User: The target is a DUF4265 domain-containing protein from Neisseria.

Target sequence: MKSKLTVVYYDLESNIAEEILSGNIMPDGNFLIQEIPLFAPNLALNDIVAIEREDKMLFFDHLIKASGNTTINIVVLDHFPKDLLAAIEEHSGKIRKNGENYLSVNFPPKKYNSDLKGILNRYEEANILSYREACLGFS

Starting nanobody, numbered sequentially like the target: QVQLVESGGGLVQVGGSLRLSCVVSGSFFSYATAGWYRQAPGKRREMVADITTRGTTTYAGSVKGRFTISRDNAKKTSYLQMNNVKPEDTGVYYCRLKIFSTYWGQGTQVTVSS

Predicted complex (target, then binder):
Amino acid sequence: MKSKLTVVYYDLESNIAEEILSGNIMPDGNFLIQEIPLFAPNLALNDIVAIEREDKMLFFDHLIKASGNTTINIVVLDHFPKDLLAAIEEHSGKIRKNGENYLSVNFPPKKYNSDLKGILNRYEEANILSYREACLGFS
Amino acid sequence: QVQLVESGGGLVQVGGSLRLSCVVSGSFFSYATAGWYRQAPGKRREMVADITTRGTTTYAGSVKGRFTISRDNAKKTSYLQMNNVKPEDTGVYYCRLKIFSTYWGQGTQVTVSS
């Protein structure tokens, strides 16, 4: 059953924030996340999570089964480098954009590796982008 | 290239007012916590004020009630309004942005004279 999950989390400024993620209610009552998280940490595409119902809304409670996907958040400070885009595509990464400068990237299990980390670190040290490993999957 | 350009520093008399500005070169400004820090000679750099992406402000006790931090995301600018300045406010004032990493301006001198 297609539905919306509300995830309550503390943002980088320690404020309470909410993110709404699309997905499906499973036969066992758990929720399958079917959207790349933009801001909420420690979640990834295809994670299975427990939920609580409140006022006809579904709220994230806790992780049941990790998908093994990785979520990387990127803020572009200058320009998005072409070789980074190529590396993301080579590693089967999928990009979800939020506005002009924010990206959330999903990598399948074992696709987020030291080569990609090296590229990200190089551009972060050059002040081209800022990034974080919002959810590390299976290596 | 990321650029944080401070302006508005200078000489101000005790009890006077001064407004500092920090203009940021990119639209990423809206994702950053903006802040102002200061450093007096022979002292450590200290927080003066912070303003979150949502507009929540925090001040050092020594400036609360006298200084006001604000931001204009459309102009990619943060401001520090300094009122009723005191000699102890003398120092170099640095613009700070925090995203996943921290970015600093080069600083602007503020000198409070009697």

Advisor: All structures and binding outcomes here come from computation, and none has been measured.

User: The first variant is F100L. In the binder's CDR3, F100 lies against target L12, N73, V75, S130, Y131 and R132, and its backbone hydrogen-bonds to S130. How does leucine fare?

Advisor: Predicted binding is much weaker, so the starting design remains the current lead. The model cannot place this variant reliably. Leucine keeps the hydrophobic character, but probably lacks the broad, flat surface needed to reach so many target residues.

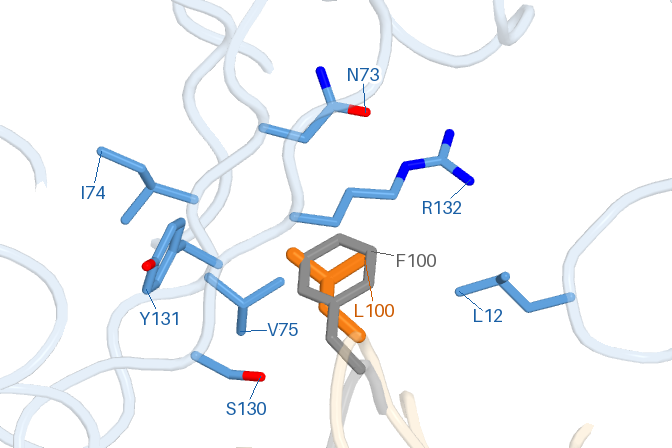
F100L is shown with target L12, N73, V75 and S130 to R132, with the old side chain gray, the new one orange and target residues blue. Throughout, dashed lines are the polar contacts of just the one model drawn; only those that persist from model to model count as bonds in the text.

User: What about Y31I in CDR1? The tyrosine hydrogen-bonds to the side chain and backbone of target N98 and rests against target Y102.

Advisor: The calculation favors it, and it becomes the current lead. I31 touches target V75 instead, while binder S27 and F28 gain backbone hydrogen bonds with target L77. Binder F100 reaches target Y102 but loses its bond to S130. The smaller, nonpolar side chain may let the loop settle differently.

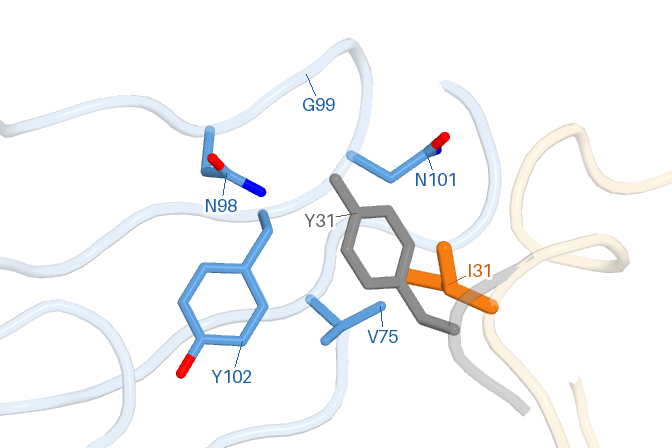
Y31I is shown beside target V75, N98, N101 and Y102.

User: In the same loop, S27 hydrogen-bonds to target N101 and pairs backbones with target L77. What does S27R do?

Advisor: It is strongly disfavored by the calculation. R27 keeps the L77 pairing and reaches target E100, but binder F28 loses its backbone bond to L77, and binder S101 loses its bonds to target S130. A long side chain here may shift the binder at the expense of contacts elsewhere.

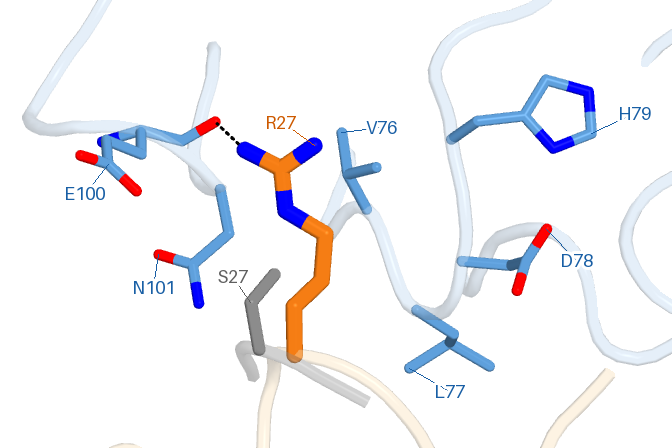
S27R is shown near target L77, D78, E100 and N101.

User: Y103 in CDR3 sits against target L77 and N127. How does Y103R compare?

Advisor: Predicted binding is weaker, and the current lead stays. R103 touches L77 but not N127, and the backbone bonds from CDR1 to L77 disappear. A flexible, charged side chain is probably a poorer cover for this partly nonpolar patch than a ring.

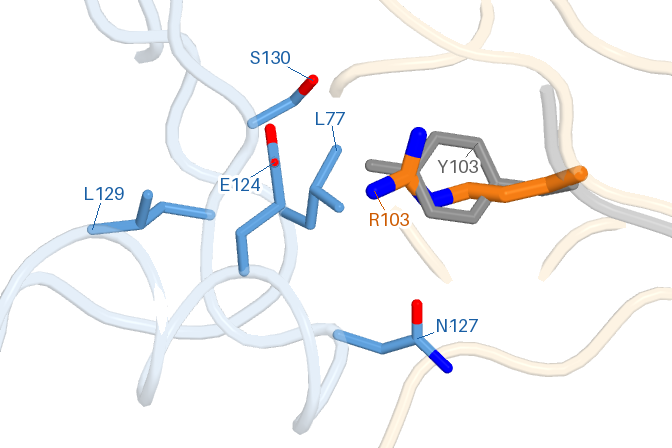
Y103R is shown with target L77, E124, N127 and S130.

User: And I99V? This CDR3 isoleucine contacts target V75 and S130.

Advisor: Predicted binding is stronger, so the current lead now carries Y31I and I99V. V99 retains the contact with V75 but not S130, and binder S27 gains a hydrogen bond to target D78. Valine is just one carbon shorter, which may let it sit more comfortably in a close space.

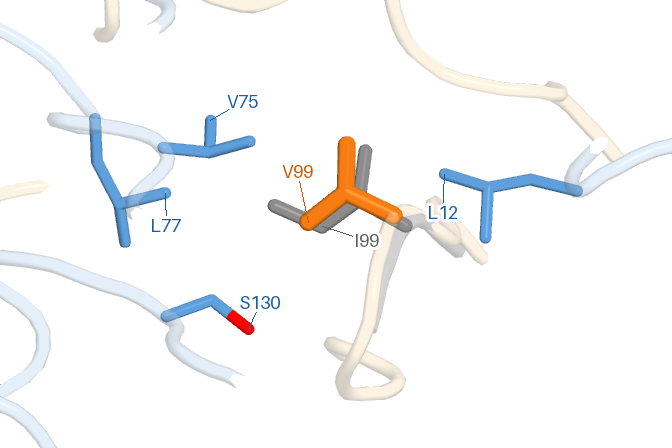
I99V is shown among target L12, V75, L77 and S130.

User: Back in CDR1, I31 touches target V75. What happens with I31R?

Advisor: The prediction is essentially unchanged, and the current lead keeps isoleucine. R31 hydrogen-bonds to target N98 and N101 and lies along Y102, while binder V2 pairs backbones with target N127. Binder S27 gives up backbone-mediated bonds to target L77 and D78, so gains and losses may cancel.

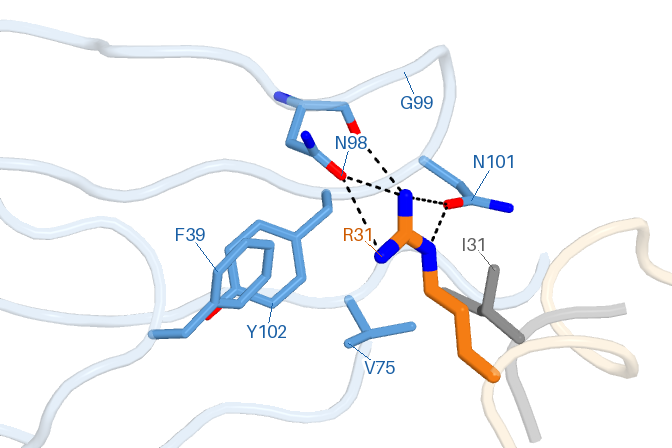
I31R is shown with target V75, N98, N101 and Y102.

User: F28 in CDR1 leans on target L77 and shares a backbone hydrogen bond with it. What is the result of F28L?

Advisor: The calculation strongly disfavors it, and no dependable binding arrangement emerges. Leucine can make the same backbone bond, so the likely problem is the missing ring, which may both cover L77 and support the loop's shape.

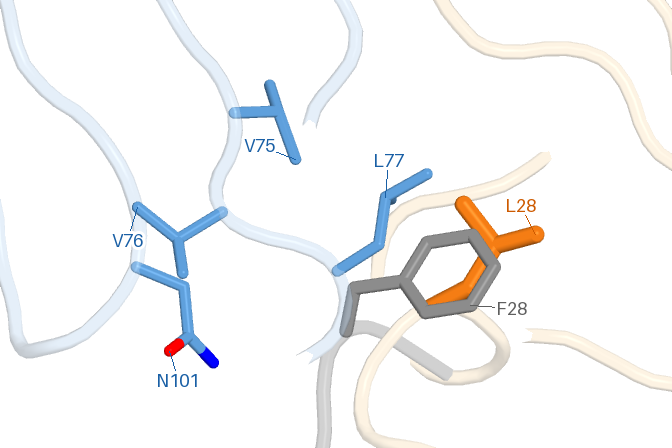
F28L is shown beside target V75, V76, L77 and N101.

User: In CDR3, S101 hydrogen-bonds to target E124 and S130, and its backbone also bonds to S130. How does S101Q do?

Advisor: Predicted binding stays about level, so the swap is not kept. Q101 rests against E124 and preserves only the backbone bond to S130, while several CDR1 bonds change partners. This suggests that the serine hydroxyl is dispensable.

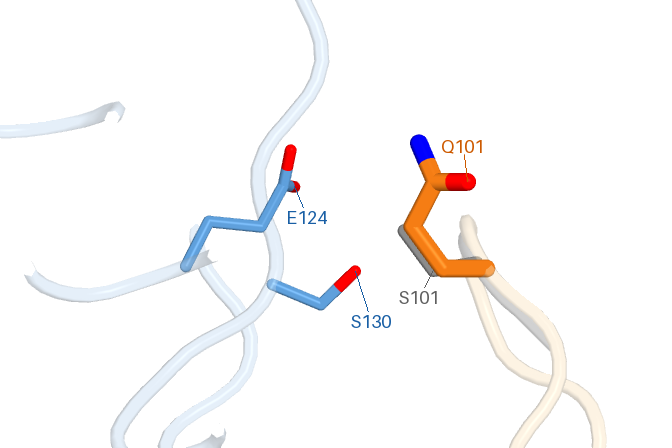
S101Q is shown next to target E124 and S130.

User: Next, G26F comes with S101Y. G26 in CDR1 only grazes target L77 and D78, while S101 bonds to target E124 and S130. What is the outcome?

Advisor: Together they make predicted binding far weaker, and the model finds no convincing placement. Either ring could crowd the interface, and replacing glycine also restricts the backbone, but the pair does not reveal which swap is responsible.

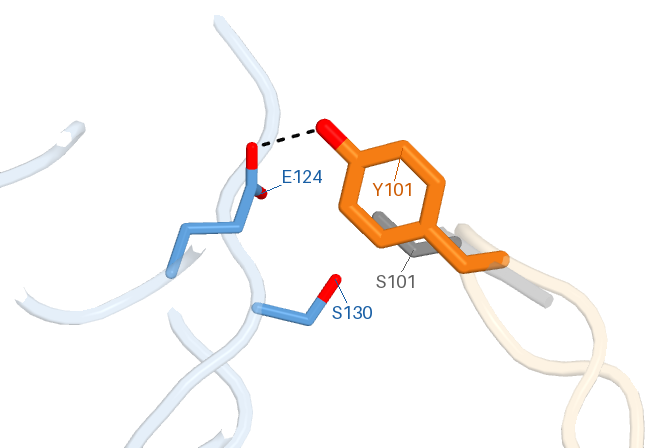
S101Y, one of the two swaps, is shown with target E124 and S130.

User: In the current lead, F100 touches target L12, N73, I74, V75, Y102, S130, Y131 and R132. What about F100M?

Advisor: It is heavily disfavored by the calculation, with the binder's position left uncertain. Methionine is hydrophobic and adaptable, but like leucine it apparently cannot fill this site as a rigid aromatic ring does.

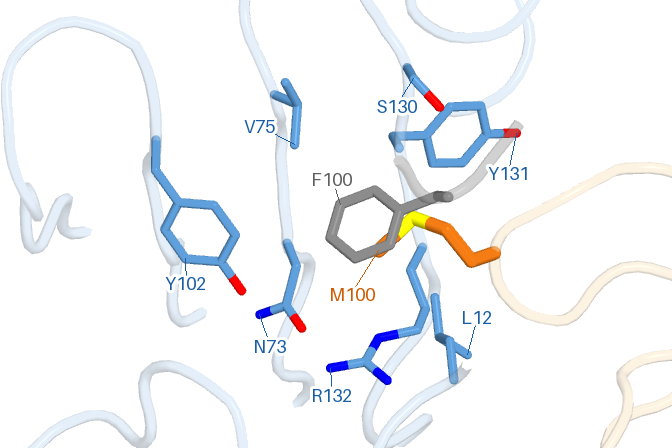
F100M is shown among target L12, N73, V75, Y102 and S130 to R132.

User: F28D changes the CDR1 residue whose ring and backbone both meet target L77. How does it fare?

Advisor: Predicted binding is much weaker, and no trustworthy complex forms in the model. Aspartate removes the ring and puts a charge beside a nonpolar side chain. Since leucine also fares badly, charge is unlikely to be the whole explanation.

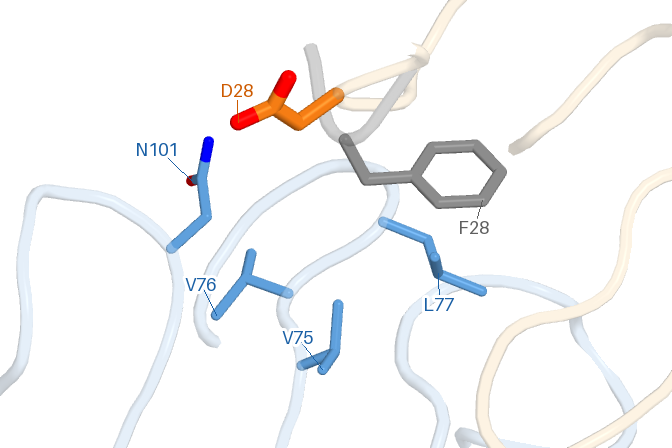
F28D is shown near target V75, V76, L77 and N101.

User: What about V99K with S101T, both in CDR3? V99 touches target V75, and S101 bonds to target E124 and S130.

Advisor: The calculation strongly disfavors the pair and cannot settle on how it docks. Lysine may be too long and charged for the space by V75, and threonine's branch could disturb the loop. Their separate effects are unknown.

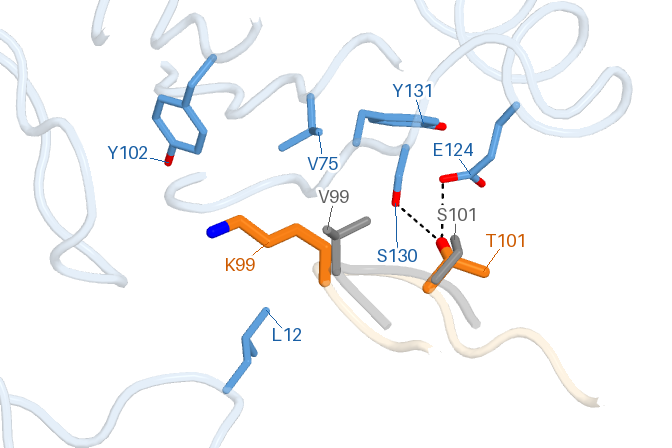
V99K and S101T are shown with target L12, V75, E124 and S130.

User: Another variant combines G26S and T52N. G26 has little contact with target L77 and D78, and T52 in CDR2 lies against target E13. What follows?

Advisor: Predicted binding comes out weaker. S26 hydrogen-bonds to the backbone of L77, and N52 still touches E13. Binder S27 loses bonds to L77 and D78, but it does so in variants that hold level too, so the contacts do not clearly explain the decline.

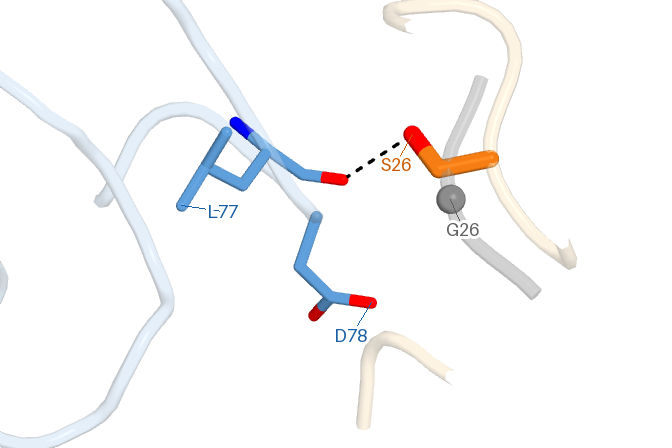
G26S, one of the two swaps, is shown beside target L77 and D78.

User: Now take F28W with T33Y, both in CDR1. F28 meets target L77, while T33 touches and hydrogen-bonds to target E13.

Advisor: This pair is disfavored by the calculation. W28 contacts target L77 and N101 but lacks the backbone bond to L77. Y33 spreads across target D11, L12 and E13, bonding to D11 instead of E13. The added bulk may displace the loop, though neither swap can be singled out.

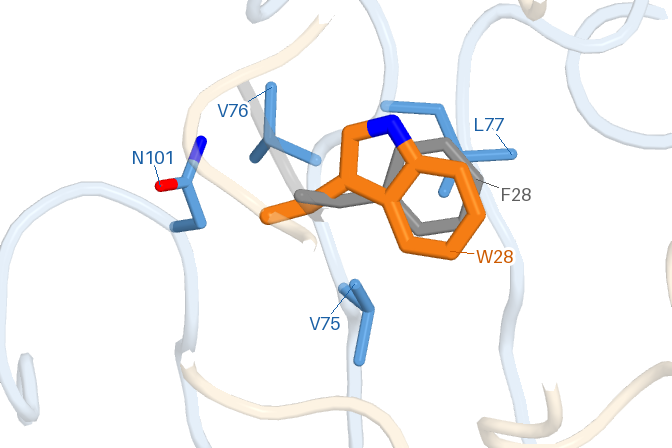
F28W, one of the two swaps, is shown with target V75, L77 and N101.

User: S27 now hydrogen-bonds to target L77, D78 and N101. What does S27E do?

Advisor: Predicted binding is far weaker. E27 only brushes L77 and N101, and binder F28 loses its backbone bond to L77. Repulsion from target D78 and E100 may contribute, but arginine also does badly here, which points to a need for a small side chain.

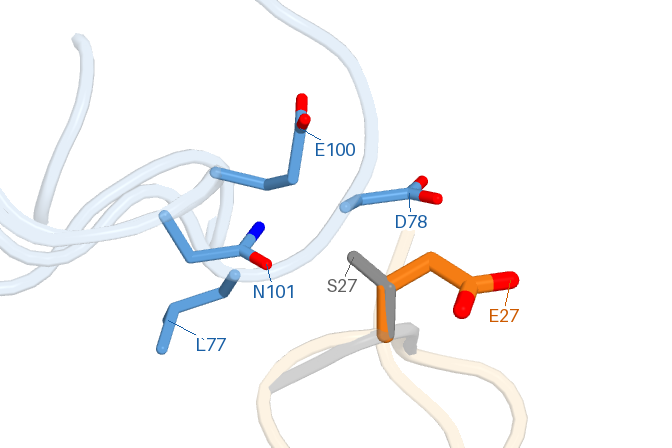
S27E is shown near target L77, D78, E100 and N101.

User: How about I31R together with S101G? I31 contacts target V75, and S101 bonds to target E124 and S130.

Advisor: Predicted binding is stronger, and both swaps enter the current lead. R31 hydrogen-bonds to target N98 and N101 and rests against N101 and Y102. G101 keeps the backbone bond to S130, and binder Q1 and V2 engage target N127. Since I31R alone makes little difference, adding glycine appears to tip the balance, perhaps by relaxing CDR3. Whether it would help without R31 is untested.

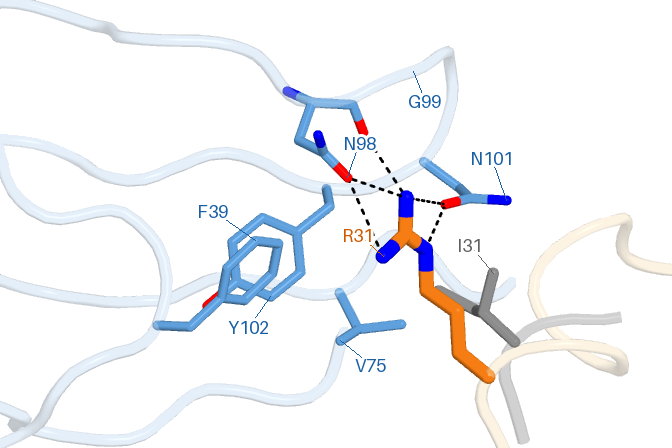
I31R, one of the two swaps, is shown with target V75, N98, N101 and Y102.

User: Next is R54Q with V99L. R54 in CDR2 forms a salt bridge with target D11, touches N15 and bonds to the backbone of I16. V99 touches target V75.

Advisor: The calculation disfavors them, so the current lead stands. Q54 makes no lasting contact, L99 only skims the target, and binder F100 loses touch with target I74 and Y102. The missing salt bridge, a poorer fit at 99, or both could be responsible.

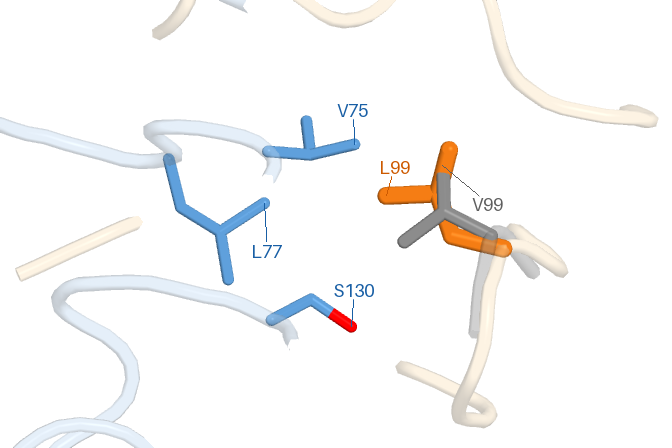
V99L, one of the two swaps, is shown beside target V75, L77 and S130.

User: What about F100R? The phenylalanine still sits among target L12, N73 to V75, Y102 and S130 to R132.

Advisor: Predicted binding is much weaker, and the model offers no reliable arrangement. Arginine replaces the ring with a positive charge in a largely nonpolar site next to target R132, which probably suits it poorly.

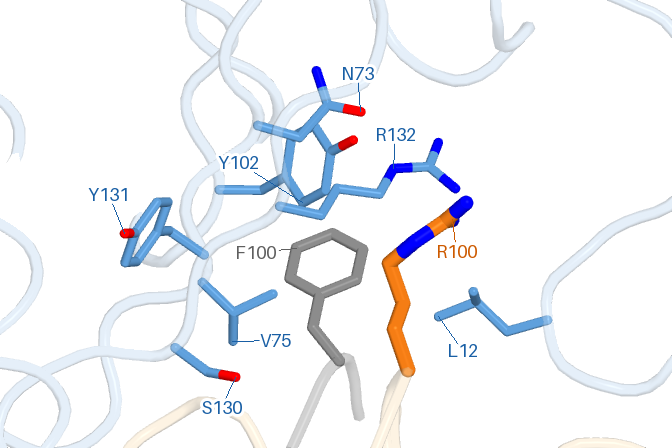
F100R, laid onto the earlier design's pose, is shown with target L12, V75, Y102 and R132.

User: Which design is best overall?

Advisor: It is the current lead, carrying Y31R, I99V and S101G relative to the start. Its predicted binding is far stronger than the starting design's, and its interface is modelled with confidence.

Final sequence: QVQLVESGGGLVQVGGSLRLSCVVSGSFFSRATAGWYRQAPGKRREMVADITTRGTTTYAGSVKGRFTISRDNAKKTSYLQMNNVKPEDTGVYYCRLKVFGTYWGQGTQVTVSS

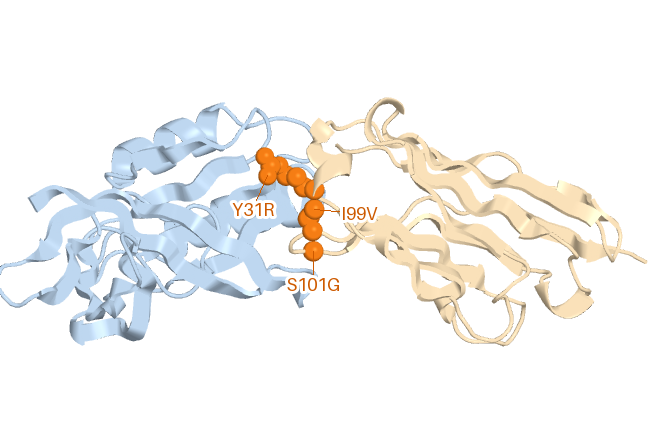
The whole final complex is shown with the target pale blue, the binder pale orange and the changed side chains as orange spheres.

User: What does this target want from a binder?

Advisor: The predictions favor phenylalanine at binder position 100, in the site around target V75 and Y131, and at 28, against target L77. Every nonaromatic replacement tried at either position is strongly disfavored. They also prefer tyrosine to arginine at 103, a small serine at 27 and a compact valine at 99.

Arginine at 31, bonding to target N98 and N101, is favored in combination with glycine at 101, whose backbone bonds to target S130. Binder T33, T52 and T53 meet target E13, and R54 pairs with target D11, though none of these is tested alone.

The calculations argue against removing the anchoring rings or placing long, charged side chains at 27. More tentatively, since the evidence comes from paired swaps, they discourage replacing G26 or enlarging V99 to leucine or lysine.